# Side-chain swaps in a minibinder against a PAS domain-containing protein

Target, a PAS domain-containing protein: MEEVCEQLKPILEESEQAIYVYLDDDHKICNKKFASLLGYSSAMEWSEIQESLLDTCVEDDGSRETLVSAYQNAVESFTGSCIDVTWKKKNGNNVKTKLILVPYIYNNHLFALHFVSKD

Starting binder: RRRRRRRRRRFRSRRDRREIRRELRELRDLLEEAEESPDDREELNREVQAMLRNLFRFIEDNFDIFTDEILDIIFYYLREEIEELLDN

All structures and binding outcomes here were predicted by computation, and none was measured.

## N45Y+R79H+I82V

This mutant scored below the starting design. The swaps put an aromatic ring on binder helix 2 and shortened two side chains on helix 3. Neither design had a reliable placement on the target, so contacts could not explain the difference.

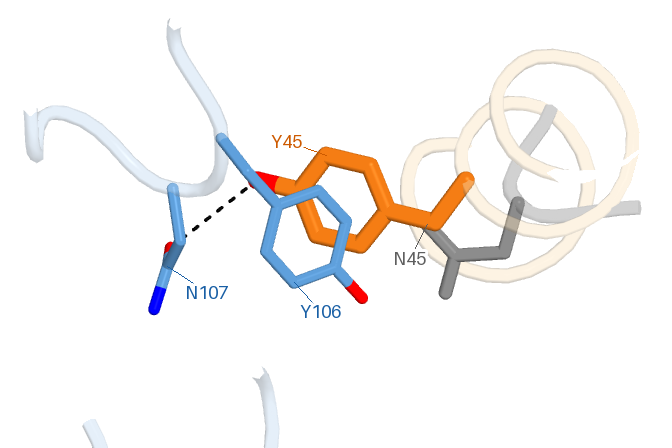
Binder swap N45Y near target Y106 and N107, with the old side chain gray, the new one orange and target residues blue. Throughout, dashed lines are the polar contacts of just the one model drawn; the text follows the consensus of the predictions, so the two can differ.

## V48A+Q49E+L86W

The modelled interaction was essentially unchanged, and the start remained the running best. The mutant did settle into a position: on helix 2, A48 touched target Y106 and E49 touched target I11, while W86 on helix 3 met target L110. These contacts brought no net advantage.

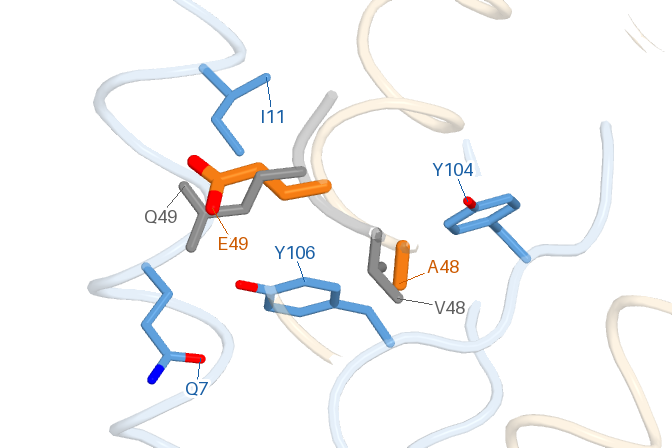
Binder swaps Q49E and V48A with target Q7, I11, Y104 and Y106.

## Q49A+L71V+R79N

Shortening one side chain on helix 2 and two on helix 3 gave a predicted loss. The mutant, like the start, had no dependable binding geometry to interpret.

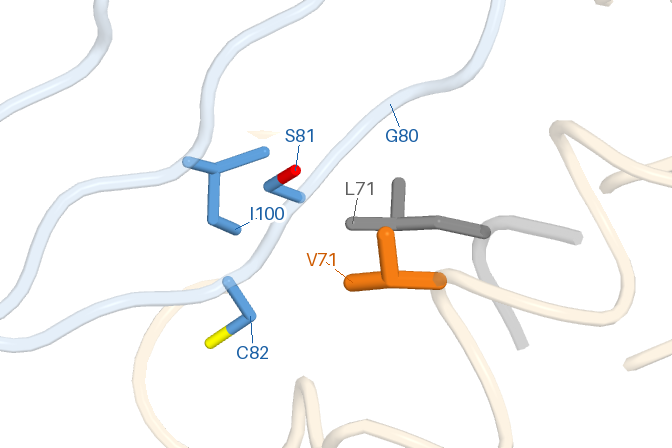
Binder swap L71V with target G80, S81, C82 and I100.

## R53I+E60Y+F75D

The modelled interaction got weaker. Helix 2 traded two charged residues for an isoleucine and a tyrosine, and helix 3 traded a phenyl ring for a carboxylate. Placement stayed uncertain, leaving the cause open.

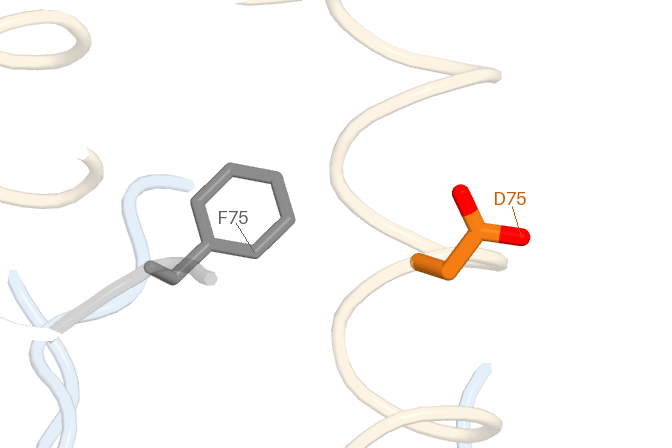
Binder swap F75D, with the old binder overlaid on the new pose.

## F66G+F75E+R79W

This mutant also scored below the start. It stripped the ring from loop position 66 and gave helix 3 an acid and a bulky indole, with no trustworthy contacts to show which mattered.

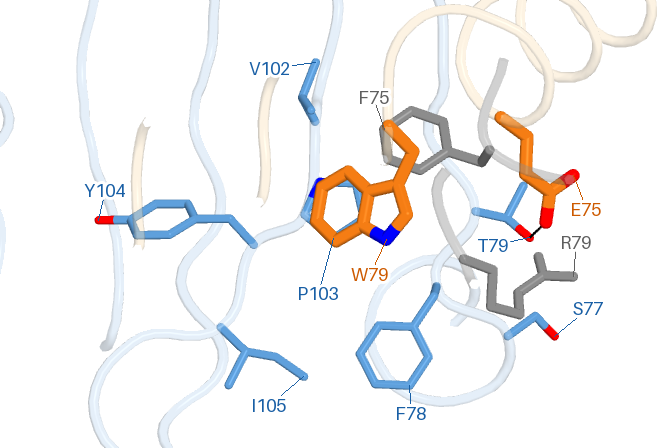
Binder swaps F75E and R79W with target S77 to T79 and V102 to I105.

## F56V+F66N+L71T

The result was a predicted loss. Large hydrophobic side chains on helix 2, the loop and helix 3 all became smaller or polar. That may have left less surface to bury, though no convincing complex formed to support the idea.

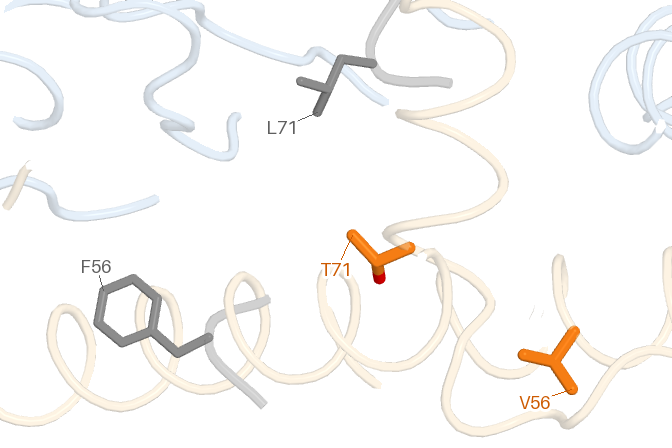
Binder swaps F56V and L71T, with the old binder overlaid on the new pose.

## R53H+I59T+D72Y

Again the modelled interaction weakened. Helix 2 lost an arginine and an isoleucine, and a tyrosine replaced an acid on helix 3. The binder's position remained unresolved, so the start was kept.

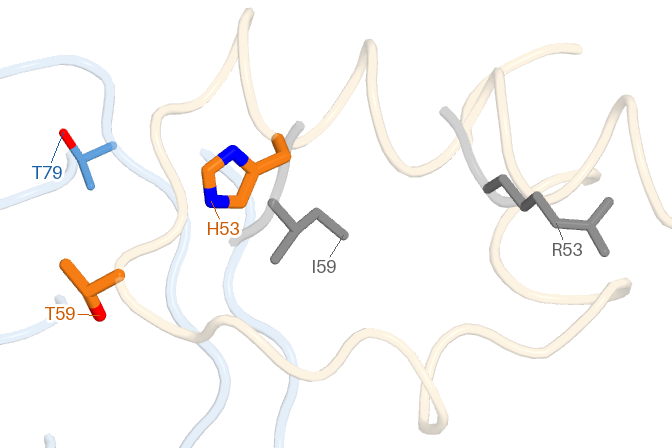
Binder swaps I59T and R53H with target T79, the old binder overlaid on the new pose.

## E60H+F75M+I82L

These swaps produced a large predicted gain and became the running best. The binder now had a well-defined position. H60 on helix 2 lay against target E16 and Q17, where the old glutamate might have been repelled by E16. M75 on helix 3 rested on target F78, T79, G80 and P103, a surface that a flexible methionine may follow more easily than a rigid ring.

Binder L82 made no consistent contact, although leucine generally favors a helix more than isoleucine does. No swap was tested alone, so the credit belonged to the set.

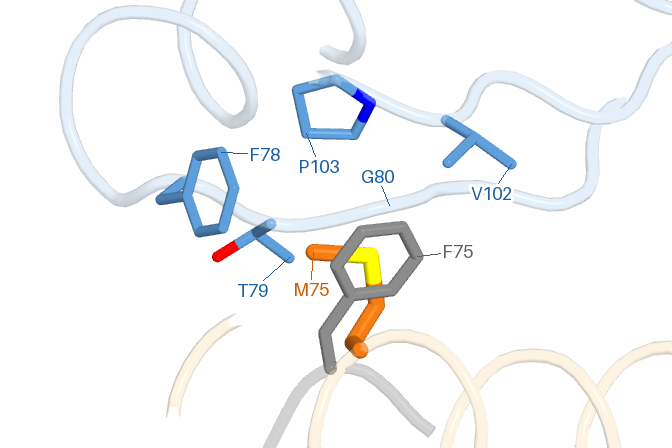
Binder swap F75M with target F78, T79, G80, V102 and P103.

## R53G+L71M+L78F

The mutant scored far below the running best and lost its defined position. R53 on helix 2 had touched target I11 and formed a salt bridge with target E14. On helix 3, L71 had covered target G80, S81 and C82, and L78 had met target F78 and Y104. Glycine may have loosened helix 2, or the longer and bulkier replacements may have fitted poorly beneath helix 3.

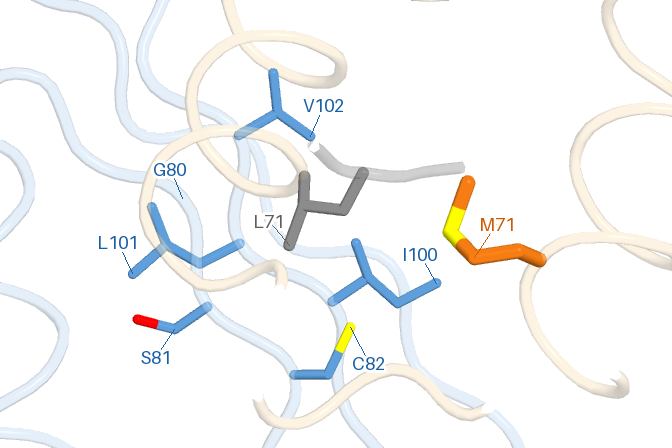
Binder swap L71M with target G80 to C82 and I100 to V102, the mutant overlaid on the earlier pose.

## L31I+F63Y+L71E

A large predicted loss followed, with no reliable placement. L31 on helix 1 had made no lasting target contact, but loop residue F63 had nestled among target Q17, K98, I100, F115, V116 and S117. Tyrosine added a hydroxyl that this site may not accommodate, and E71 put a charge where leucine had lain against target G80 to C82. Either could have carried a burial penalty.

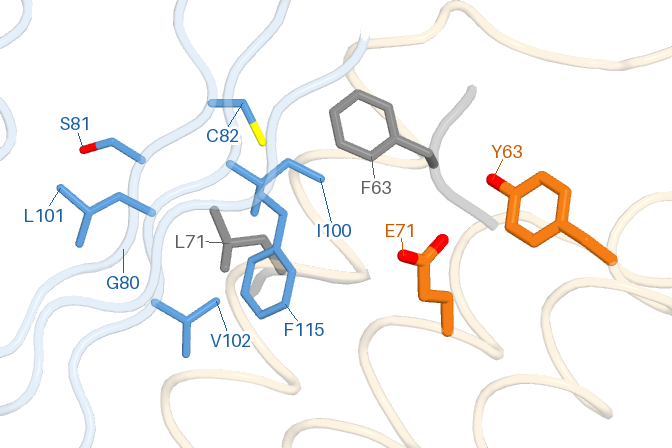
Binder swaps F63Y and L71E with target G80 to C82, I100 to V102 and F115, the mutant overlaid on the earlier pose.

## E43F+Q49A+R53F

The modelled interaction became much weaker. All three swaps lay on helix 2. E43's backbone hydrogen bond with target Y106 disappeared, A49 only grazed target I11 where glutamine had packed, and F53 scarcely reached target E14, arginine's salt-bridge partner.

The binder also shifted, breaking contacts from its R41 to target N107 and from its L44 to target V4 and Q7. The loss probably reflected a poorer seating of this whole stretch.

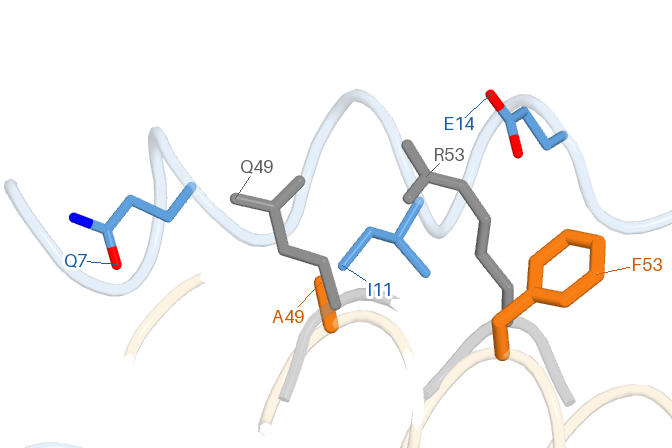
Binder swaps R53F and Q49A with target Q7, I11 and E14.

## T67D+D68Q+L71V+E83D

This mutant scored above the running best and replaced it. On helix 3, D68 had only brushed target C82, whereas Q68 hydrogen-bonded to the backbone of target G80 and C82 and lay against S81. Glutamine's longer reach and donor amide plausibly suited this exposed backbone. V71 kept contact with target G80 and S81 but gave up C82.

Loop residue D67 stayed marginal, like the threonine before it, and D83 on helix 3 remained free of steady contacts. Binder F63 and F66 gained backbone hydrogen bonds with target K98, while the R41 bond to target N107 and M75's contact with target T79 were lost. Q68 offered the clearest explanation, but was not isolated.

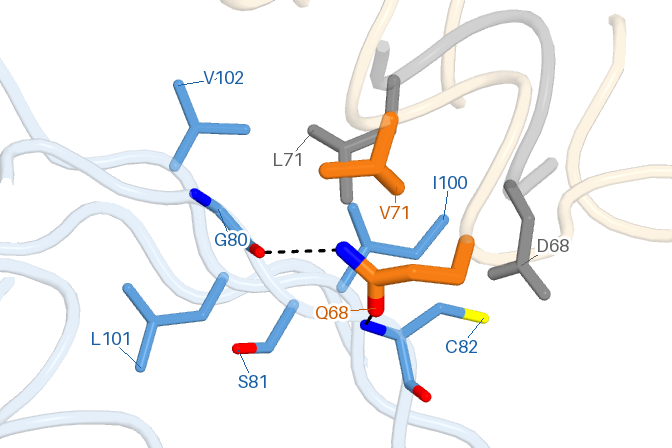
Binder swaps L71V and D68Q with target G80 to C82 and I100 to V102.

## V48A+R53I+R79N

The combination gave a predicted gain and was carried forward as the running best. On helix 2, A48 gave up valine's contacts with target Y104 and Y106, and I53 still touched target E14 but lost I11 and the salt bridge. On helix 3, R79 had bonded to the backbone of target F78. The shorter N79 bonded instead to the backbone of target P103 and sat against F78 and Y104.

The binder moved, bringing its L52, F63 and M75 onto target I11, L99 and T79, respectively, while losing the backbone bonds to target K98 and Q68's packing on target S81. Each swap had appeared earlier in an unchanged or weaker mutant, so their value probably depended on the surrounding sequence.

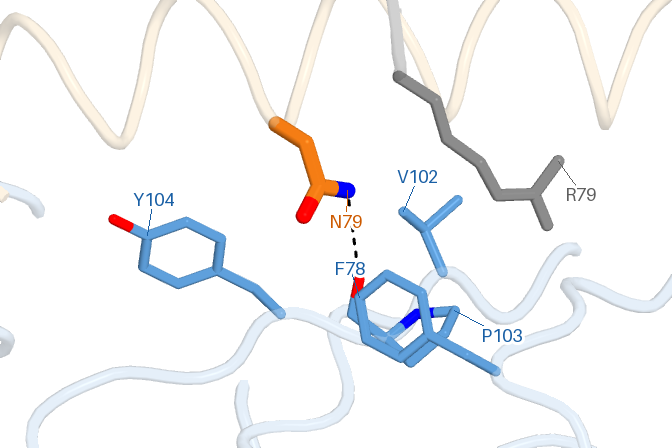
Binder swap R79N with target F78, V102, P103 and Y104, the old binder overlaid on the new pose.

## F63L+Q68Y+L85I+N88D

Here the predicted loss was large, and the placement became uncertain. Leucine probably filled less of F63's site around target I100 and F115. On helix 3, tyrosine replaced the glutamine bonded to target G80, and isoleucine reshaped the side chain resting on target Q7 and I11. Terminal N88 had hydrogen-bonded to target Y104 and the I105 backbone, and aspartate lacks its side-chain donor. Any of these could have contributed.

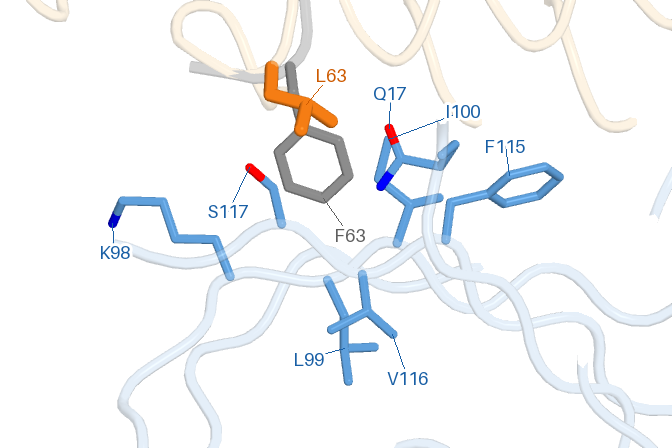
Binder swap F63L with target Q17, K98 to I100 and F115 to S117.

## L52Q+I59Y+H60Y+F63E

This mutant fell far below the running best in predicted binding and had no credible position. On helix 2, glutamine made the contact with target I11 polar, and bulkier tyrosines replaced I59, against target F115, and H60, against target E16 and Q17. E63 brought a charge to the phenylalanine's largely hydrophobic site. Every mutant that replaced F63 suffered a large predicted loss, suggesting an anchor, although each carried other swaps too.

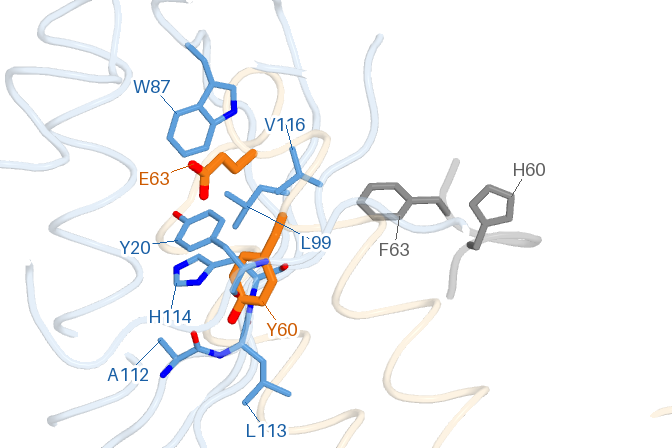
Binder swaps F63E and H60Y with target Y20, W87, L99, A112 to H114 and V116, the mutant overlaid on the earlier pose.

## V71I+L78I+L86M

The modelled interaction held about level, so the running best was retained. All three helix 3 positions stayed hydrophobic. I71 added target S81 and C82 to valine's contacts with G80 and I100, and I78 kept target V102 and F115. M86 kept target V4, Q7, Y104 and Y106 and also reached E3.

Elsewhere, binder I53 gained target I11, F56 exchanged target L12 and S15 for L113, and F63 lost target V116. These small gains and losses may have cancelled out.

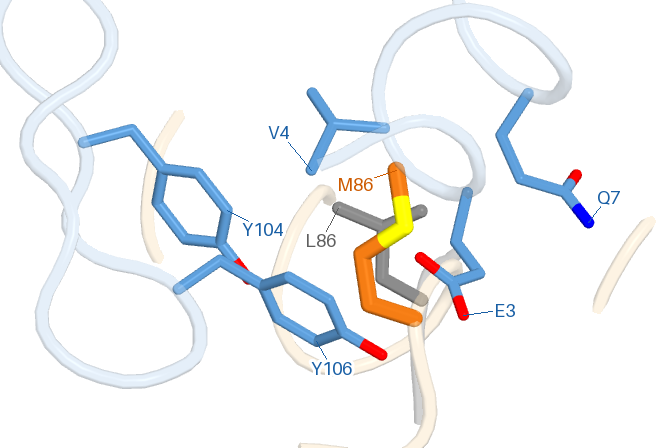
Binder swap L86M with target E3, V4, Q7, Y104 and Y106.

## The overall best design

The best design combined E60H+F75M+I82L, T67D+D68Q+L71V+E83D and V48A+R53I+R79N. It scored far above the start and had a confidently predicted interface.

Final binder: RRRRRRRRRRFRSRRDRREIRRELRELRDLLEEAEESPDDREELNREAQAMLINLFRFIHDNFDIFDQEIVDIIMYYLNEELDELLDN

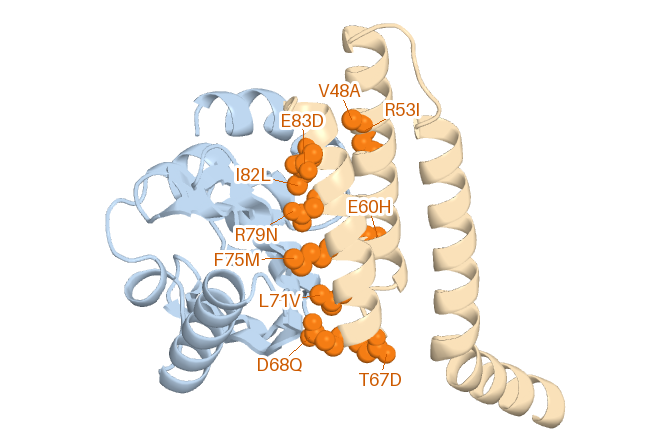
The final complex, with the target pale blue, the binder pale orange and side chains that differ from the start as orange spheres.

## What the target wants from a binder

The predictions favored hydrophobic coverage of the target's strands and first helix. Binder F63 sat among target I100, F115 and their neighbors, with F66 also on I100. Binder F56 spanned target I11, L12, S15, I19 and F115, flanked by L52 on I11 and I59 on F115. Along helix 3, aliphatic side chains suited the surface: V71 on target G80 and I100, M75 on F78 and P103, L78 on V102 and F115, L82 on Y104 and L113, and L85 and L86 around Q7. Similar hydrophobic residues were tolerated together at 71, 78 and 86.

At the margins, the models favored binder amides that reached target backbone: Q68 to G80, N79 to P103 and N88 to I105. Binder D83 hydrogen-bonded to target Y104, and H60 lay beside target E16 and Q17. A salt bridge to target E14 was dispensable.

The predictions argued against replacing binder F63, placing acids at 63, 71 or 75, putting glycine at 53, and crowding 59, 60, 68 or 78 with larger rings. Each warning came from combined swaps, so none was established for a single position.